Client: An arginine on a target loop sits beside two arginines of my 63-residue minibinder. The target is a bacterial 3-hydroxybutyryl-CoA dehydratase.

Its sequence is: MPAVLVQMPIVDLDGVAAGLAESQGRVTVLWQEGESLAFVARGREYRSEFHLNPSDEVMFMVRGQMNLHYRNPDGSEDVAVIPQGSAIYTRSGIPHSPRFPPDAFVLVVERLRKPGELDRFQWFCRACDTFLHEEAVHVDDYRTDPVGKAYRRFFDDLAARTCSACGDVMPAP

The starting binder is: MPVPVADADSDEDILALLIRMANGGPFSDLEFDILRVRARKSADRLGISREELNALFRAYRER

Predicted starting complex, target first:
Amino acid sequence: MPAVLVQMPIVDLDGVAAGLAESQGRVTVLWQEGESLAFVARGREYRSEFHLNPSDEVMFMVRGQMNLHYRNPDGSEDVAVIPQGSAIYTRSGIPHSPRFPPDAFVLVVERLRKPGELDRFQWFCRACDTFLHEEAVHVDDYRTDPVGKAYRRFFDDLAARTCSACGDVMPAP
Amino acid sequence: MPVPVADADSDEDILALLIRMANGGPFSDLEFDILRVRARKSADRLGISREELNALFRAYRER
Repeated sequence: MPAVLVQMPIVDLDGVAAGLAESQGRVTVLWQEGESLAFVARGREYRSEFHLNPSDEVMFMVRGQMNLHYRNPDGSEDVAVIPQGSAIYTRSGIPHSPRFPPDAFVLVVERLRKPGELDRFQWFCRACDTFLHEEAVHVDDYRTDPVGKAYRRFFDDLAARTCSACGDVMPAP
Repeated sequence: MPVPVADADSDEDILALLIRMANGGPFSDLEFDILRVRARKSADRLGISREELNALFRAYRER
């Protein structure tokens, strides 16, 4: 094993991904210090929210493939497909939804949030793209699952999940 | 081998996948979500109304 350099840890990304696969965990935070946040995330079967991050994001596929759904300025949805070994740069404020299966793993590097900054999570009707709901959250410590309550507020609210324009109901996980 | 949804970028590929969906698939959730997005972009050129397309998606999800 390589020695940890003083204040400059070397991270074995394949090893982190293997550890997440074994534990069936969702996220391993690599660092959360200085101005930087980095983590490895394992995929999941169902994801519906679009994230509006005050930080730019770099996402690199350590293992497997990601379908990055995103929203254009005119509100339309598109998908970028990022294969293993490739990265994508997502500027702050672009509504995006990284979707990948439980046997795929992404490295994400982003900026730590400044005081008062809010991450936003938005949901749109799958049938007609009508805006459904937004949650705004201050992300302080990524190890504490800062967004789980926000997701629960949406999913527990049948009225919010029901499209006012067409009646389609977004399923809960 | 069926055309992978991630590689389907022509209107003809999308139509073939929609026919496969009408016949029961199967598609993973990830594949369904990509097809949904791409099919909406192809719908006018394929002569499929938004209503017809959404009915197909709903029928598939409910089976």

Consultant: That is target Arg126, in a loop with Ala127, Cys128 and Asp129. The binder's second and third helices meet this loop, and the second also crosses target strands carrying Glu77, Asp78, Val79 and Arg99. The structures are computed rather than measured, so every effect on binding is a prediction too.

Client: What does Ala6Ile do? This binder loop alanine only grazes target Gln65 and Val81.

Consultant: Affinity is expected to stay about the same. Isoleucine rests against target Val81 and Pro83, but that contact apparently adds little, and the edit is not kept.

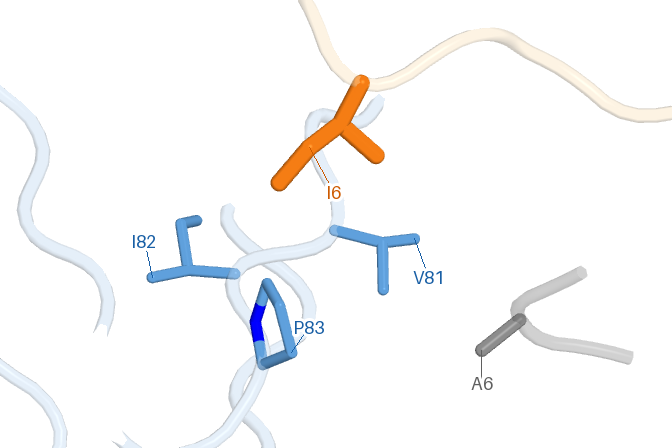
Ala6Ile near target Val81, Ile82 and Pro83, with the old binder laid onto the new pose, the old side chain gray, the new one orange and target residues blue. In every panel, a dashed line is a polar contact in that particular model; the description keeps to bonds found in a majority of the models.

Client: And Leu30Val/Arg40Met/Arg61Val? Binder Leu30 lies against target Arg99, Phe100 and Pro101. Arg40 bonds to the target backbone at Arg126 and Ala127 and pairs with Asp129, while Arg61 touches target Arg126 and pairs with Asp168.

Consultant: This mutant is predicted to destabilize the complex severely. No reliable bound arrangement emerges, so contacts cannot explain the loss or single out an edit.

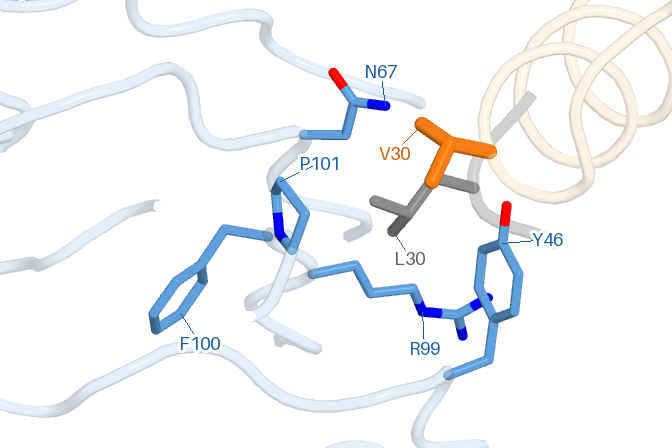
Leu30Val with target Tyr46, Asn67, Arg99, Phe100 and Pro101.

Client: What about Asn54Arg, in the third helix? The asparagine touches target Ala127 and hydrogen-bonds to its backbone.

Consultant: Predicted stability hardly moves. Arginine still touches Ala127 but lacks the hydrogen bond, which suggests that bond is dispensable.

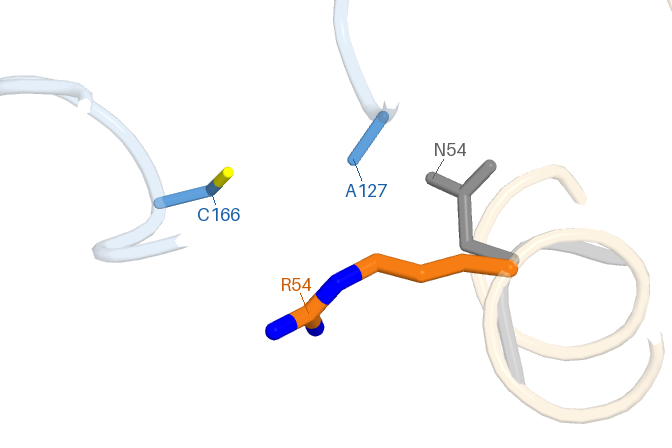
Asn54Arg beside target Ala127 and Cys166.

Client: Glu51Ala changes a residue on the same helix with no lasting target contact. Does it matter?

Consultant: It is expected to leave affinity much as it is. Alanine also stays clear of the target. Binder Asp33 gains a salt bridge to target Arg126, without evident benefit.

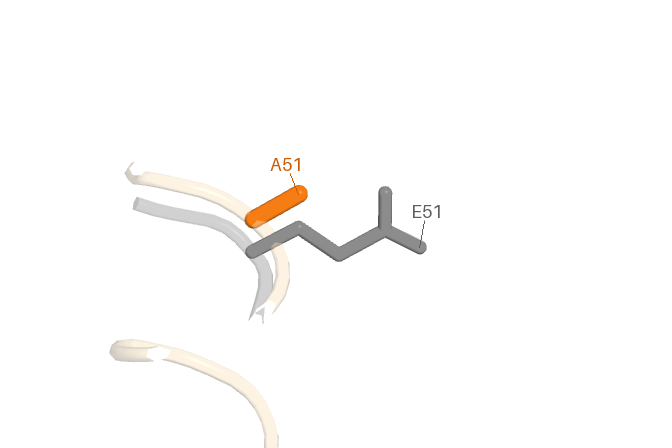
Glu51Ala, with no target residue near enough to draw.

Client: How does Leu30Ile fare? That is the second-helix leucine against target Arg99, Phe100 and Pro101.

Consultant: It is expected to reduce affinity. Isoleucine keeps Phe100 and Pro101 but loses Arg99, and binder Ile34 slips off target Val79. Branching closer to the backbone probably gives it a poorer shape for reaching Arg99.

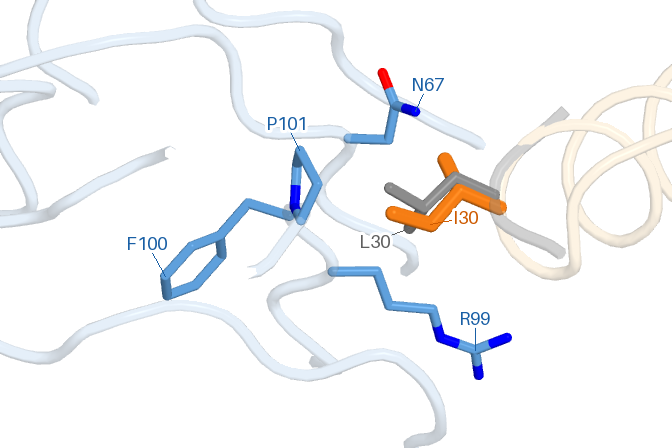
Leu30Ile among target Asn67, Arg99, Phe100 and Pro101.

Client: Suppose it comes as Leu30Ile/Val37Lys/Asn54Glu. Besides the leucine's contacts, this involves binder Val37, on target Glu77, Asp78 and Val79, and Asn54, on target Ala127.

Consultant: A large loss of affinity is expected, and the binder has no dependable placement. Lysine may be too long for the valine's close fit against the strand, but its effect is not isolated.

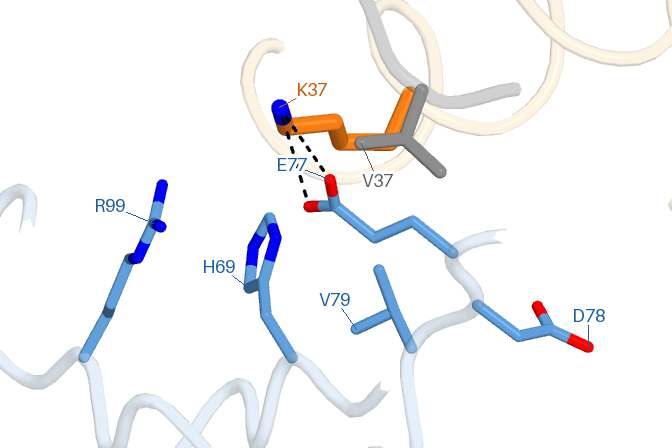
Val37Lys with target His69, Glu77, Asp78, Val79 and Arg99.

Client: What happens with Ile34Lys/Arg36Tyr/Arg40Gln? Binder Ile34 touches target Asn67 and Val79. Arg36 pairs with target Glu77 and leans on Arg126, and Arg40 holds the target's loop backbone and Asp129.

Consultant: Together they are predicted to destabilize the complex greatly, leaving no trustworthy pose. Removing salt-bridging arginines while putting a charge beside Val79 could be responsible, though the edits cannot be separated.

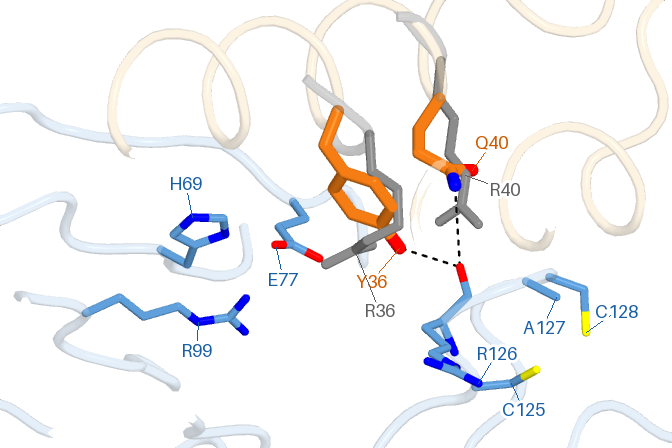
Arg40Gln and Arg36Tyr near target Glu77, Arg99, Arg126 and Ala127.

Client: And Arg40Met/Lys41His/Asn54Val? Binder Arg40 and Asn54 both bond to the target loop, while Lys41 pairs with target Asp78 and bonds to the backbone of Glu77.

Consultant: Little change in affinity is expected. Methionine only brushes Ala127, histidine keeps the Glu77 backbone bond, and valine meets target Ala127, Cys128 and Cys166. Either the lost salt bridges matter little or the valine's packing offsets them.

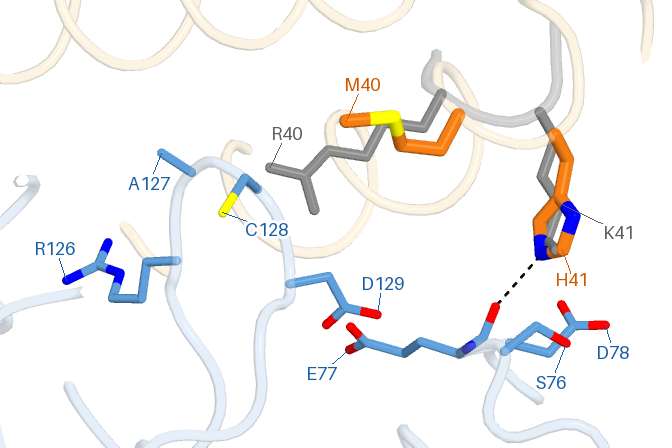
Arg40Met and Lys41His with target Glu77, Asp78, Ala127 and Asp129.

Client: What if Lys41Tyr alone replaces that lysine on target Glu77 and Asp78?

Consultant: The complex is predicted to be about as stable as before. Tyrosine retains the backbone bond and lies against Asp78, so a positive charge seems optional here.

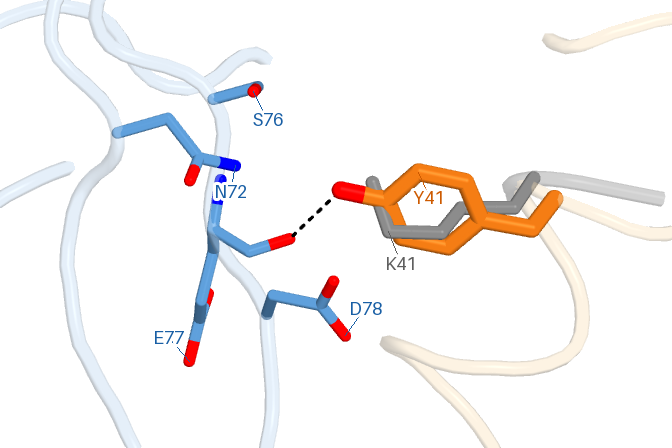
Lys41Tyr beside target Asn72, Ser76, Glu77 and Asp78.

Client: Arg61Glu reverses a charge in the third helix. The arginine pairs with target Asp168 but sits against the positive Arg126. What follows?

Consultant: No appreciable shift in predicted affinity. Glutamate pairs with Arg126 instead of Asp168, and binder Arg36 gains a bond to the Arg126 backbone. It looks like an even trade.

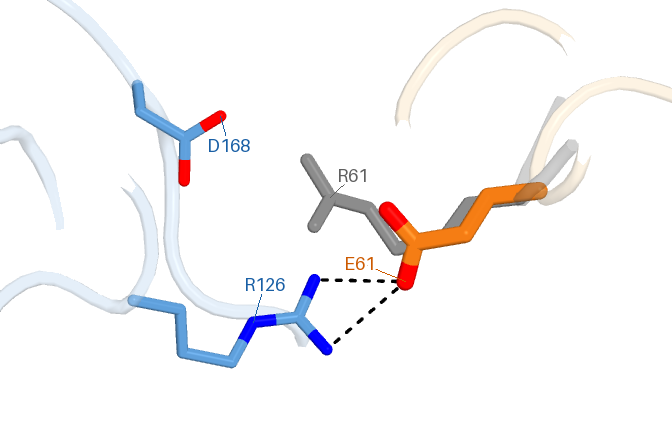
Arg61Glu with target Arg126 and Asp168.

Client: What about Ile34Pro, where the isoleucine rests on target Asn67 and Val79?

Consultant: It is predicted to destabilize the complex sharply, with no credible bound pose. Proline lacks the backbone hydrogen that a helix uses for bonding, so it probably distorts the second helix, which carries much of the interface.

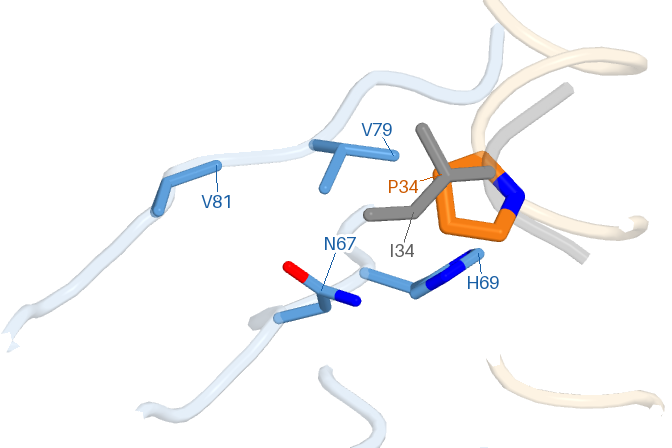
Ile34Pro near target Asn67, His69, Val79 and Val81.

Client: And Leu30Tyr/Arg36Leu/Arg50Glu? Binder Leu30 covers target Arg99 through Pro101, Arg36 pairs with target Glu77, and Arg50 skims target Ala127 through Asp129.

Consultant: This mutant is expected to reduce affinity. Tyrosine keeps the leucine's contacts and bonds to the target backbone at Arg44 and Phe100. However, Leu36 scarcely reaches target Arg126, and Glu50 has no steady partner. Losing the Glu77 salt bridge may outweigh the new bonds, though no edit is isolated.

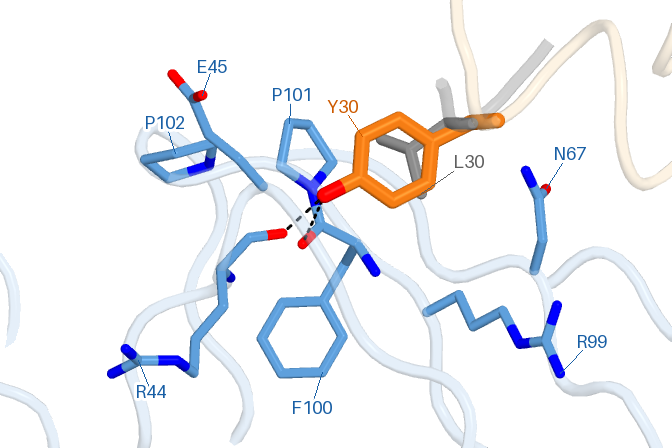
Leu30Tyr with target Arg44, Arg99, Phe100 and Pro101.

Client: How does Arg61Lys do, keeping the charge of the arginine beside target Arg126 and Asp168?

Consultant: Expected affinity is essentially level, so the starting binder remains the best design so far. Lysine makes no lasting target contact, and the lost attraction to Asp168 may cancel the relief from Arg126 repulsion.

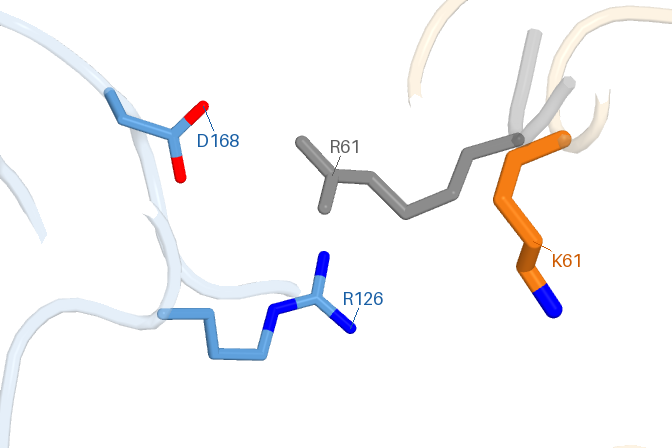
Arg61Lys near target Arg126 and Asp168.

Client: And Arg61Leu, removing the charge from that same spot by target Arg126 and Asp168?

Consultant: That is predicted to stabilize the complex greatly, and it is carried forward. Leucine nestles against target Arg126 and Ala127. Binder Phe57 now touches Ala127 and Asn54 touches target Cys128, although Arg40 loses its bond to the Arg126 backbone. Since glutamate and lysine also remove the repulsive contact without benefit, nonpolar packing on this loop is the likelier reason.

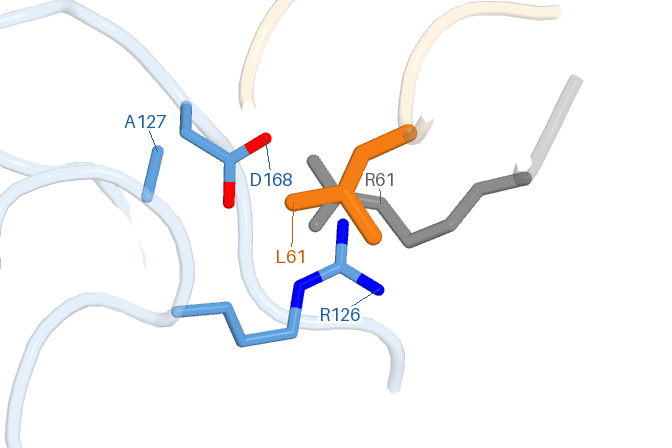
Arg61Leu with target Arg126, Ala127 and Asp168.

Client: With Leu61 in place, what does Leu30Phe/Val37Tyr/Lys41Phe do? The old residues respectively touch target Arg99 through Pro101, lie along Glu77 through Val79, and pair with Asp78.

Consultant: Compared with the best design so far, it is expected to reduce affinity drastically, and no pose can be trusted. The rings may crowd the helix off the strands. Position 41 tolerates tyrosine, so suspicion falls more on the other two edits.

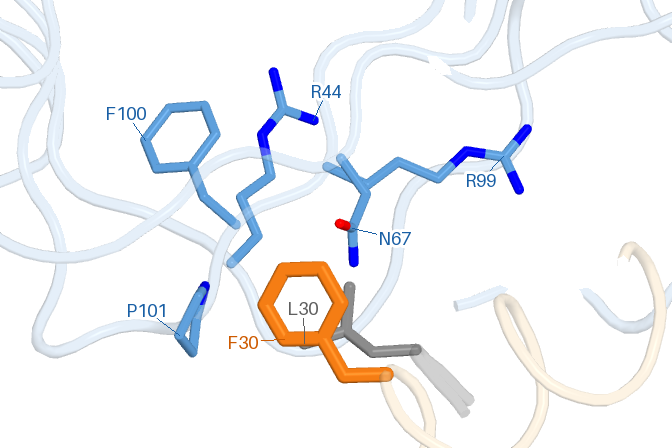
Leu30Phe among target Arg44, Asn67, Arg99, Phe100 and Pro101.

Client: What of Arg50Gly/Arg58Asn/Leu61Val? Binder Arg50 grazes target Asp129. Arg58 lies across target Ala127 and Cys166 through Asp168, bonding to the Cys166 backbone, and Leu61 covers target Arg126 and Ala127.

Consultant: Strong destabilization of the complex is predicted. None of the new residues holds a target contact, and binder Arg40 loses its salt bridge to Asp129. The shorter side chains probably cannot reach the loops, and glycine may loosen the helix, but each edit's share is unknown.

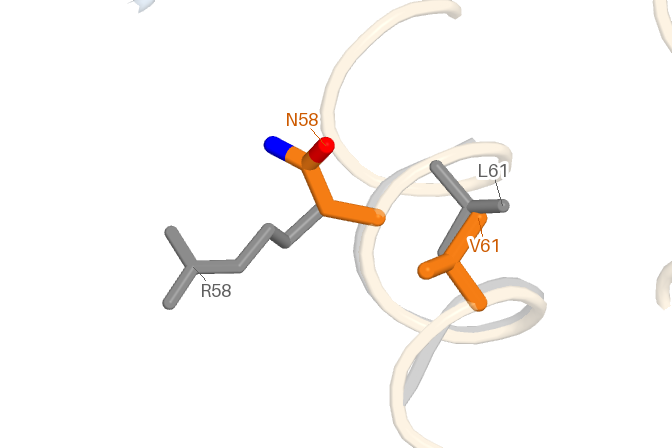
Arg58Asn and Leu61Val, with the old binder laid onto the new pose and no target residue near enough to draw.

Client: How about Asp7Glu/Leu17Tyr/Leu30Glu? Binder Asp7, in a loop, and Leu17, in the first helix, have no steady target contact. Leu30 still sits on target Arg99, Phe100 and Pro101.

Consultant: This mutant is expected to enhance affinity, and all three edits join Leu61 in the best design so far. Glu30 forms a salt bridge with Arg99 and hydrogen-bonds to target Asn67 and His69. Binder Asp29 also engages target Arg126, while Ile34 leaves target Val79. Glu7 and Tyr17 stay off the interface, so the polar fit of Glu30 is a plausible cause, though no mutant isolates it.

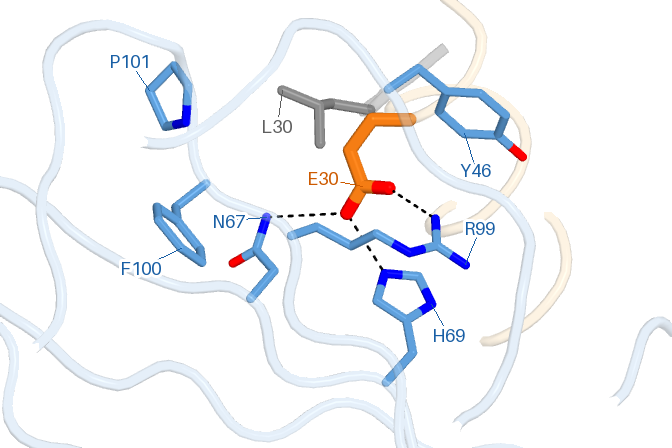
Leu30Glu with target Asn67, His69, Arg99, Phe100 and Pro101.

Client: And Ala6Ile/Asp13Gly/Met21Leu? In this design, neither the loop alanine nor those first-helix residues touch the target consistently.

Consultant: Predicted affinity is about unchanged, and the edits are not kept. The replacements make no steady contact either, which probably explains the indifference.

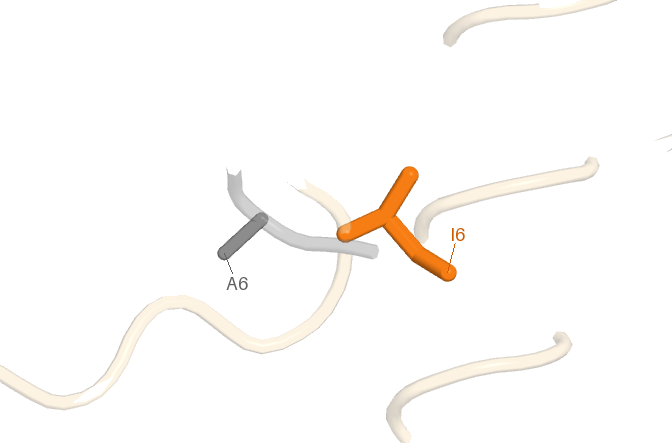
Ala6Ile, with no target residue close enough to show.

Client: Which design is best overall?

Consultant: The one carrying Asp7Glu/Leu17Tyr/Leu30Glu/Arg61Leu, which is predicted to form a far more stable complex than the starting binder, with a confidently modelled interface.

Its sequence is: MPVPVAEADSDEDILAYLIRMANGGPFSDEEFDILRVRARKSADRLGISREELNALFRAYLER

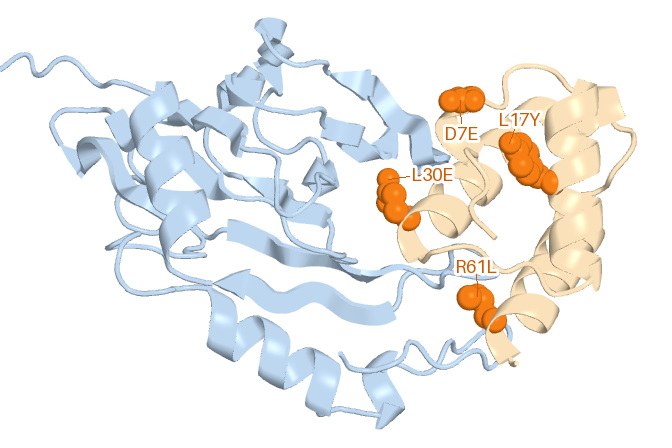
The whole final complex, with the target pale blue, the binder pale orange and side chains that differ from the start as orange spheres.

Client: So what does this target want from a binder?

Consultant: The predictions most clearly favor leucine at binder position 61, packed with Phe57 against the target's Arg126 and Ala127 loop. Charged residues do less well at 61. Nearby, a long Arg58 reaches target Cys166 through Asp168.

On the second helix, they favor matching charges. Binder Asp29, Glu30 and Asp33 face target Arg99 and Arg126, with Glu30 also bonding to target Asn67 and His69. Binder Arg36 pairs with target Glu77, and a compact Val37 fits against that strand. These preferences rest on modelled contacts and combined edits, so they are less certain. Binder positions 40, 41 and 54 touch the target but accept some quite different side chains.

The predictions argue against proline at binder position 34 and isoleucine at 30. More tentatively, they disfavor large residues at 37, removing Arg36, and shortening 58 and 61 together.